# Tuning a minibinder against a bacterial 4Fe-4S domain-containing protein

The starting design is a helical minibinder of 64 residues, and its target is a bacterial 4Fe-4S domain-containing protein, or possibly one domain of it.

Target sequence: MYLESISLIKILPCMAEPGKIIVIGEPSRKLDEVLPYLATLPNVISYNPETRTLTLRRQPGFISLYSDKAYITKVQDTEEGLELFKALVDAINATWDHRDELVALTARKHAPRPLDIWTLLPQTNCKKCGEATCMAFACNLLLQERELEECQPMQANEGFAERRATLEAMLA

Starting binder sequence: SYRRARRRFIRLAKKYNNEFKKFFKELFGDDYEEYLDKLEALDEADEDESDEIVDELIDLLFLQ

Predicted starting complex, target first:
């Protein structure tokens, strides 16, 4: 067993979907040793071993894992948040207990796919960034030919704050 | 490689389904077994098959 609990430490409103929340939890043990194995999860969007960050896709929303923090978006309420943390603890422990059957990742995982990024962009195709579509902007973010700050609607509107944070973690 | 490592995790999750079931159900919803099957197929697919499977995954994840 690796981890005893993830304790809820903060709740934020989810601006992308009104009525839902973001939950932030503190794991009882730093995730540093288990992250390389968790990085092989089928729903991994990005993994950076240097910053010790891992982003997972969920339905709906995302999970971002750090050495000392778990961040889950689009959670319905606190009760669901606590259930998600408990399920995450169980999955972390199962991953650790069976790690001999896994391959730890030591290198940076490939950037998210363009569609993963596109789902978080405004999808207005407003062209203010200089790209013809938000999909083209997503592709150029992955190629590091554009920076997220160049999406003016996303920077100007606090309604995108949660999406912006998720994209920053994905691209890190 | 990442594809091989991901395939091992999928096989582990299927082998120890009772230990991962609740977590994967929270991640992927009621269709989580179909999602895991499509991820495994994606690892074995060529470029044309990959595009089709990605479209199916989008339908599974984002049209609920």
């Amino acid at each position: 067993m690796y981890l005893e609990s993830i304790s809820l430490i903060k709740i934020l409103p989810c601006m992308a979907e009104p009525g839902k929340i973001i939950v932030i939890g503190e794991p009882s043990r730093k995730l540093d040793e288990v992250l390389p194995y968790l990085a092989t999860l089928p729903n991994v969007i990005s993994y950076n071993p240097e910053t010790r960050t891992l982003t997972l896709r969920r339905q709906p929303g995302f999970i971002s894992l750090y050495s000392d923090k778990a961040y889950i978006t689009k959670v319905q309420d606190t009760e669901e948040g606590l259930e998600l943390f408990k399920a995450l603890v169980d999955a972390i422990n199962a991953t650790w207990d069976h790690r001999d059957e896994l391959v730890a990742l030591t290198a940076r995982k490939h950037a998210p796919r363009p569609l993963d990024i596109w789902t978080l962009l405004p999808q207005t195709n407003c062209k203010k960034c200089g790209e013809a579509t938000c999909m083209a902007f997503a592709c150029n973010l992955l190629l590091q030919e554009r920076e997220l700050e160049e999406c003016q609607p996303m920077q100007a509107n606090e309604g995108f704050a949660e999406r912006r944070a998720t994209l920053e973690a994905m691209l890190a | 490689s990442y594809r091989r490592a991901r395939r091992r995790f999928i096989r582990l999750a299927k082998k120890y389904n009772n230990e991962f079931k609740k977590f994967f159900k929270e991640l992927f919803g009621d269709d989580y077994e179909e999602y895991l099957d499509k991820l495994e197929a994606l690892d074995e697919a060529d470029e044309d098959e990959s595009d089709e499977i990605v479209d199916e995954l989008i339908d599974l994840l984002f049209l609920q």

The binder meets the target mainly through its first two helices. Helix 1 lies across target residues T40 to P42 and the stretch from T95 to K109. Helix 2 follows the target helix that carries L84, A87, A91 and A94, then reaches the loops around N43 and Q59. Binder helix 4 adds a smaller patch near the target's Q59 and L115.

All structures and effects here are computed, not measured, with each effect resting on how a structure prediction model rates the interface. Each mutant changes one binder residue and is compared with the parent sequence, meaning the best design up to that point.

1. F24I, in helix 2, sends computed binding sharply down. In the parent sequence, the phenylalanine rests against the target's L41 and P42. With isoleucine, the binder can no longer be placed with confidence, so there are no reliable new contacts to compare. Both side chains are hydrophobic, which suggests that the size or flat shape of the ring matters here.

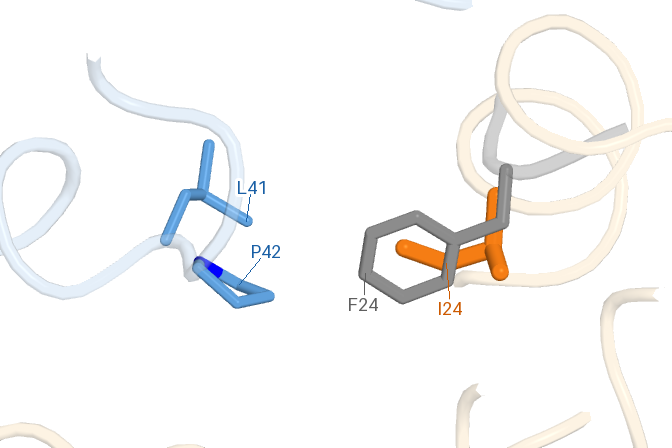
F24I beside target residues L41 and P42, with the old side chain in gray, the new one in orange and the target's residues in blue. These views use one predicted model apiece and draw its polar contacts as dashes; the text counts only contacts that most of the models share.

2. F23E changes the neighbouring position, and the modelled interface deteriorates severely. F23 sits in a nonpolar patch formed by the target's L41, A87, L88 and A91, whereas the mutant has no dependable placement. A likely reason is that glutamate would have to shed water to enter this patch, with no positive charge there to compensate.

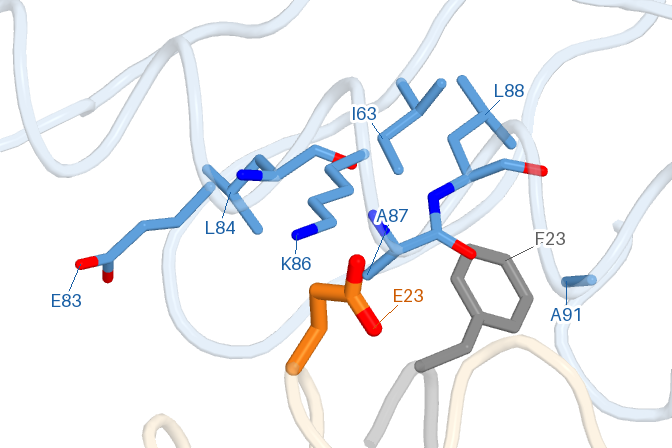
F23E, with the mutant laid onto the parent's pose among target residues including I63, A87, L88 and A91.

3. With E26F, further along helix 2, computed binding goes up. The glutamate touches the target's L84 but also lies close to its E80 and E83, which carry the same negative charge. Phenylalanine instead lies against E83, L84 and A87. The mutation probably both relieves repulsion and covers more of the target helix. E26F joins the parent sequence.

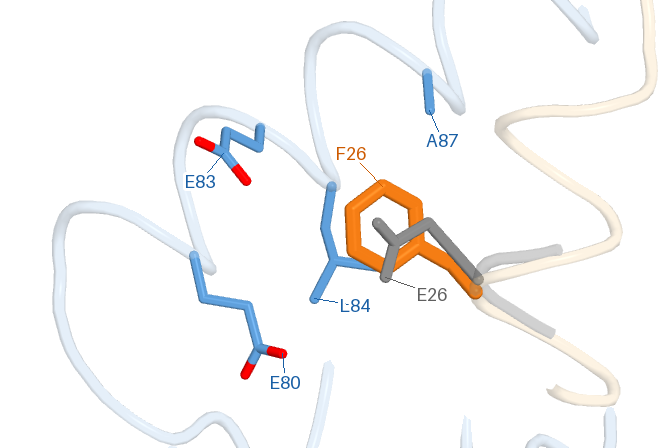
E26F with target residues E80, E83, L84 and A87.

4. Y16T, in the loop between helices 1 and 2, has a strongly negative predicted effect. Tyrosine leans on the target's H98 and forms a hydrogen bond with E101, while threonine keeps no consistent contact. Binder L12 also loses touch with E101, although binder A5 picks up the target's V103. Threonine has a hydroxyl too, but seems too short to bring it to the target.

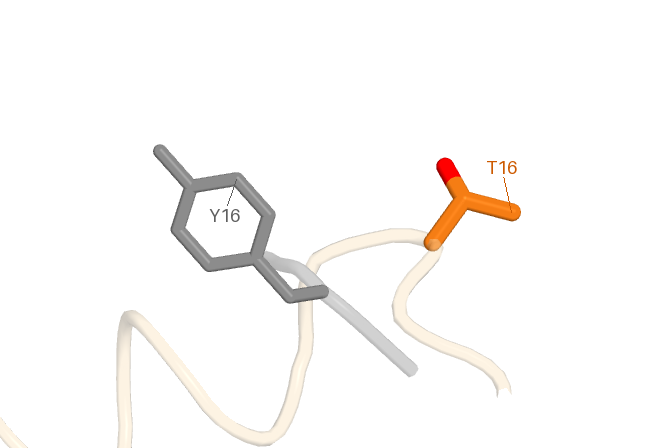
Y16T, with the parent binder laid onto the new pose and no target residue close enough to be drawn.

5. F23Y adds a hydroxyl to the ring at position 23 and underperforms in silico. In the current parent sequence, phenylalanine contacts the target's L41, I63, A87, L88 and A91. Tyrosine keeps the helical part of that patch but gives up L41 and I63. The penalty is smaller than for glutamate, consistent with a site that suits a ring but disfavors a polar tip.

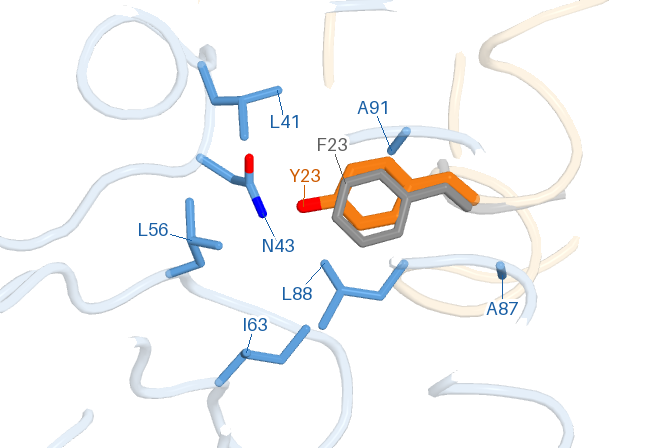
F23Y among target residues including L41, I63, A87, L88 and A91.

6. F62Q, in helix 4, leaves computed binding essentially unchanged. The phenylalanine touches the target's W118 and T119. Glutamine finds no lasting partner, while binder I58 gains a contact with the target's M135. Either the ring contributes little or the new contact offsets its loss. The parent sequence keeps F62.

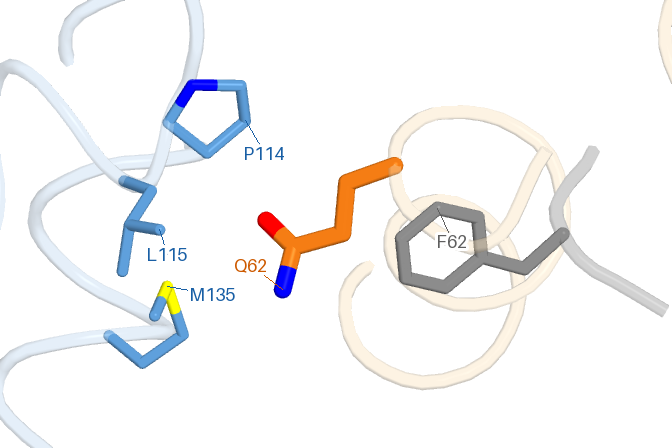
F62Q, with the parent binder laid onto the new pose near target residues P114, L115 and M135.

7. Y16L puts leucine in the loop, and the modelled interface deteriorates. Leucine still reaches the target's H98 but cannot form the hydrogen bond to E101. The binder also shifts: its R6 and I10 leave the target's P42 as F9 and L61 move onto it, F9 loses the target's T95, and R6 ends up near the like-charged K109. Keeping the H98 contact may be why leucine costs less than threonine.

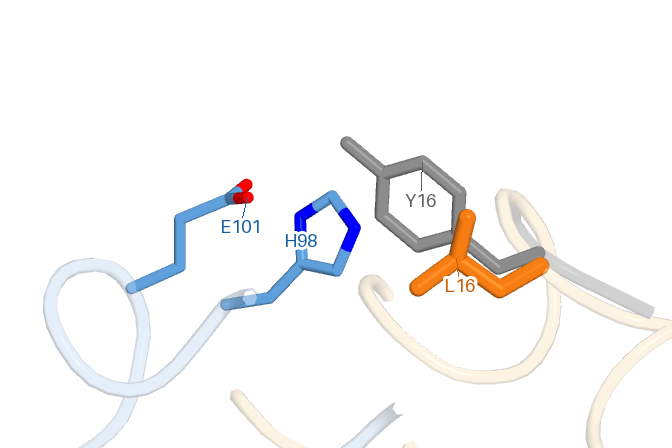
Y16L with target residues H98 and E101.

8. The predicted effect of L12F, in helix 1, is about neutral. Leucine already contacts the target's H98, E101 and L102, and phenylalanine adds T95. Nearby, binder Y16 replaces E19 as the hydrogen-bond partner of H98. Binder R8 trades the target's V103 for a hydrogen bond to the E101 backbone, and binder A5 meets V103. These exchanges appear to cancel out, and L12 stays.

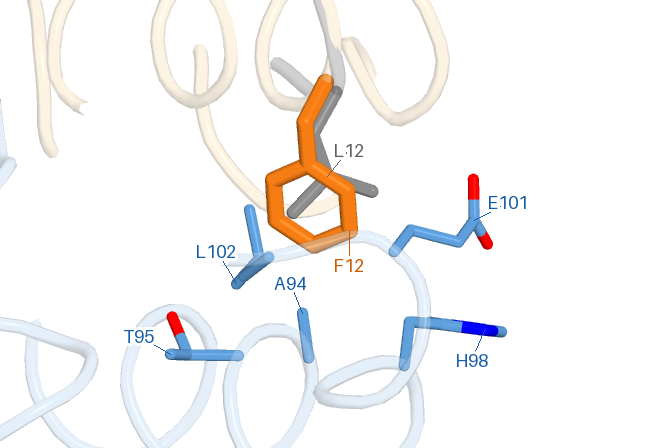
L12F with target residues A94, T95, H98, E101 and L102.

9. F23I underperforms in silico by a wide margin. Isoleucine keeps the target's A91 and touches D90, but loses L41, I63, A87 and L88. The pose changes too, with binder F20 moving from the target's A91 to H98 and binder L27 from R58 to A87. Taken with the glutamate and tyrosine mutants, this suggests that the site needs both the shape and the nonpolar character of phenylalanine.

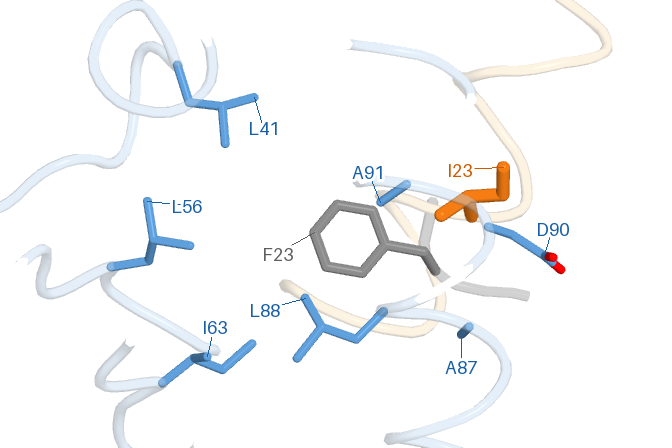
F23I among target residues including L41, I63, A87, L88, D90 and A91.

10. A5R lengthens a side chain in helix 1, and the modelled interface improves. Alanine reaches only the target's T40. Arginine keeps that contact, extends along V103 and L105, and forms hydrogen bonds to the backbone of V103 and A104. Its build plausibly suits this loop, with a hydrocarbon stem for the nonpolar side chains and a tip that can donate to backbone carbonyls. A5R is carried forward alongside E26F.

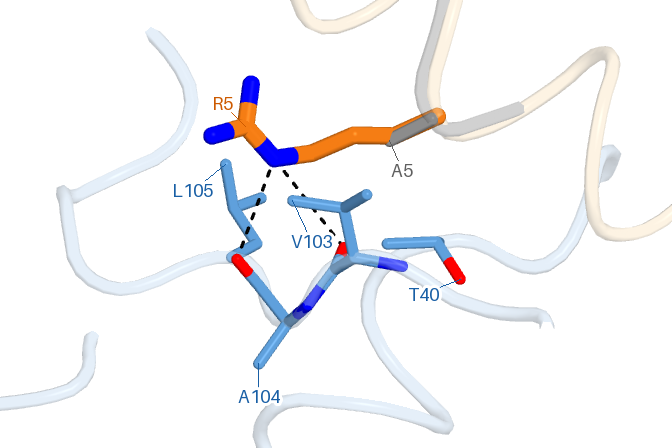
A5R with target residues T40, V103, A104 and L105.

11. With L63F, near the end of helix 4, computed binding goes down. Neither leucine nor phenylalanine holds a persistent contact with the target, so the contacts do not explain this result. The parent sequence keeps L63.

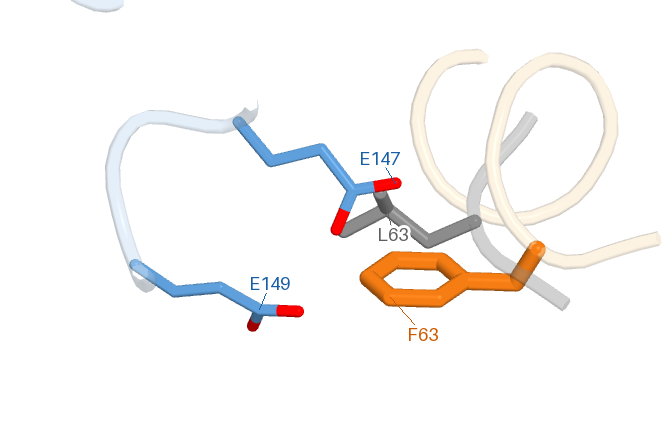
L63F, with the parent binder laid onto the new pose near target residues E147 and E149.

12. E19K reverses a charge in helix 2, and the predicted effect is strongly negative. Glutamate rests on the target's A94 and forms a hydrogen bond with H98. Lysine retains only A94, and binder Y16 bonds to H98 instead. Further away, binder F28 and L39 lose the target's N43 and P42, respectively. The histidine may be better matched by a carboxylate, which accepts hydrogen bonds, than by a positively charged amine.

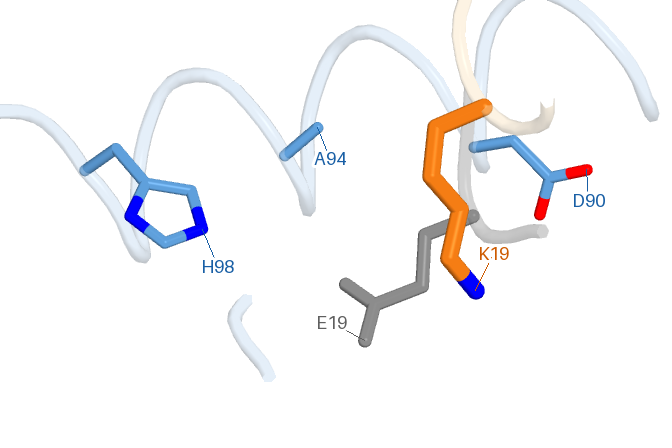
E19K with target residues D90, A94 and H98.

13. E19N puts a neutral amide at the same position, and computed binding falls steeply. The parent's contacts with the target's A94 and H98 give way to a placement too uncertain to interpret. Asparagine can accept hydrogen bonds, so the result hints that glutamate's length or charge is also needed.

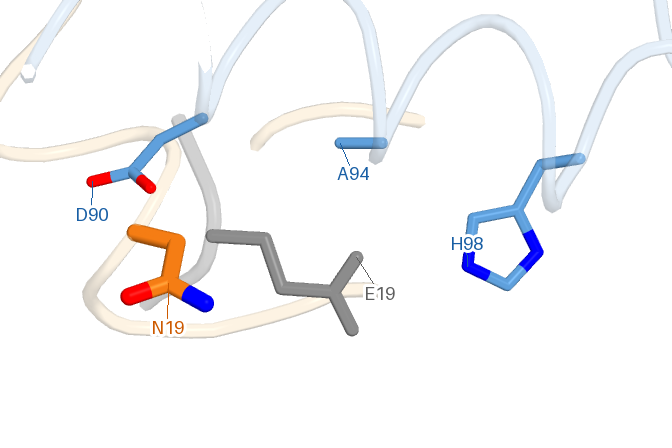
E19N with target residues D90, A94 and H98.

14. E19P underperforms in silico, though less severely than the lysine and asparagine mutants. Proline stays against the target's A94 but lacks the hydrogen bond to H98, and binder F62 loses a contact with the target's R57. This again points to a useful pairing between glutamate and histidine, but the contacts do not show why proline is the least costly replacement.

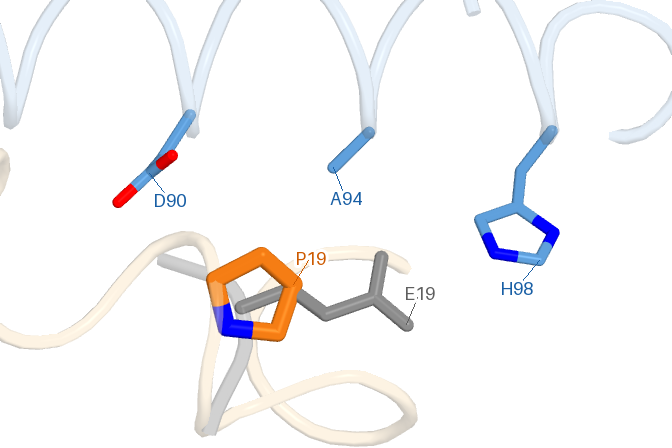
E19P with target residues D90, A94 and H98.

15. F28V, at the end of helix 2, outperforms the parent sequence in silico. Phenylalanine lies against the target's N43, while valine only grazes Q59. Elsewhere, binder F26 gains the target's E80, and binder I58 and L61 settle onto P42. In exchange, binder Y16, K22 and F24 lose their packing against E101, A87 and L41, respectively. Since valine itself touches so little, the benefit may come from letting helices 2 and 4 sit differently. F28V joins the parent sequence.

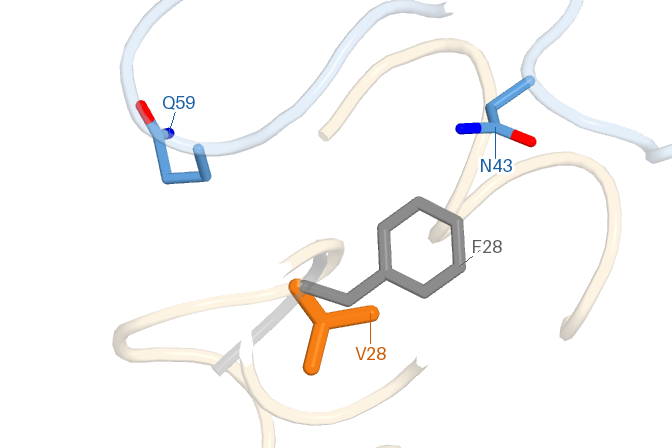
F28V with target residues N43 and Q59.

16. With F26V, the modelled interface deteriorates greatly. Phenylalanine spans the target's E80, E83, L84 and A87, whereas valine reaches only L84. Binder R8, F23 and F62 also lose the target's L102, A87 and N43, respectively, although binder F24 regains L41. Valine is uncharged too, so the advantage of phenylalanine here probably involves broad coverage of the helix as well as any relief from repulsion. F26 stays.

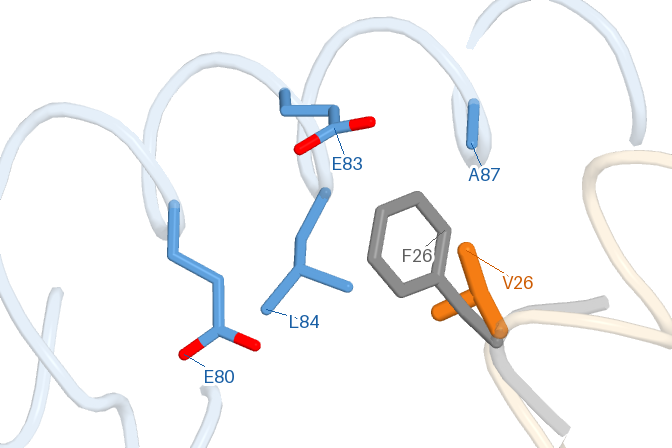
F26V with target residues E80, E83, L84 and A87.

The best design in the series combines A5R, E26F and F28V. Its computed binding is far above that of the start, and its interface is predicted with confidence.

Final binder sequence: SYRRRRRRFIRLAKKYNNEFKKFFKFLVGDDYEEYLDKLEALDEADEDESDEIVDELIDLLFLQ

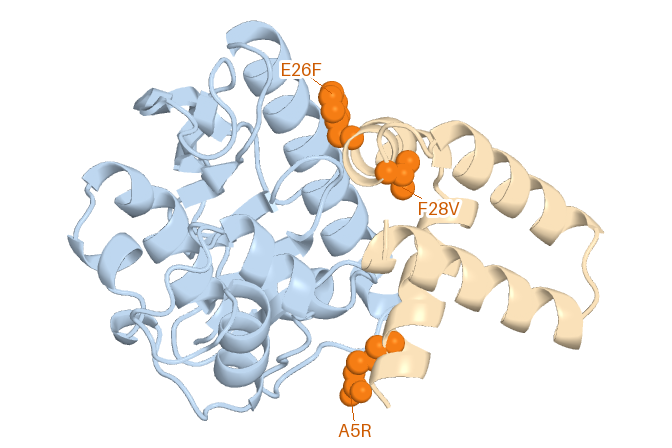
The whole final complex, with the target in pale blue, the binder in pale orange and the side chains that differ from the start as orange spheres.

Against this target, the predictions favor a binder with a cluster of phenylalanines on helix 2. F23 fills the patch formed by the target's L41, A87, L88 and A91, and F26 covers the helix surface from E80 to A87. F24 is strongly preferred to isoleucine in the starting design, although it has no steady target contact in the final one. Bulk is not favored everywhere: at binder position 28, valine does better than a ring.

Around that cluster, the predictions favor polar side chains long enough to reach specific partners: arginine at position 5 for the backbone of the target's V103 and A104, tyrosine at 16 for H98 and E101, and glutamate at 19 for H98. Binder F9, F20 and the salt bridge from K15 to the target's E101 also belong to the modelled interface, though no mutant tests them. Position 12 tolerates leucine or phenylalanine, and position 62 phenylalanine or glutamine.

The changes to avoid, going by the predictions, are a charge or hydroxyl at binder position 23, an acid at 26 beside the target's E80 and E83, phenylalanine at 63, and lysine, asparagine or proline at 19. They also strongly disfavor trading the rings at 16, 23, 24 and 26 for shorter, beta-branched side chains such as threonine, isoleucine or valine.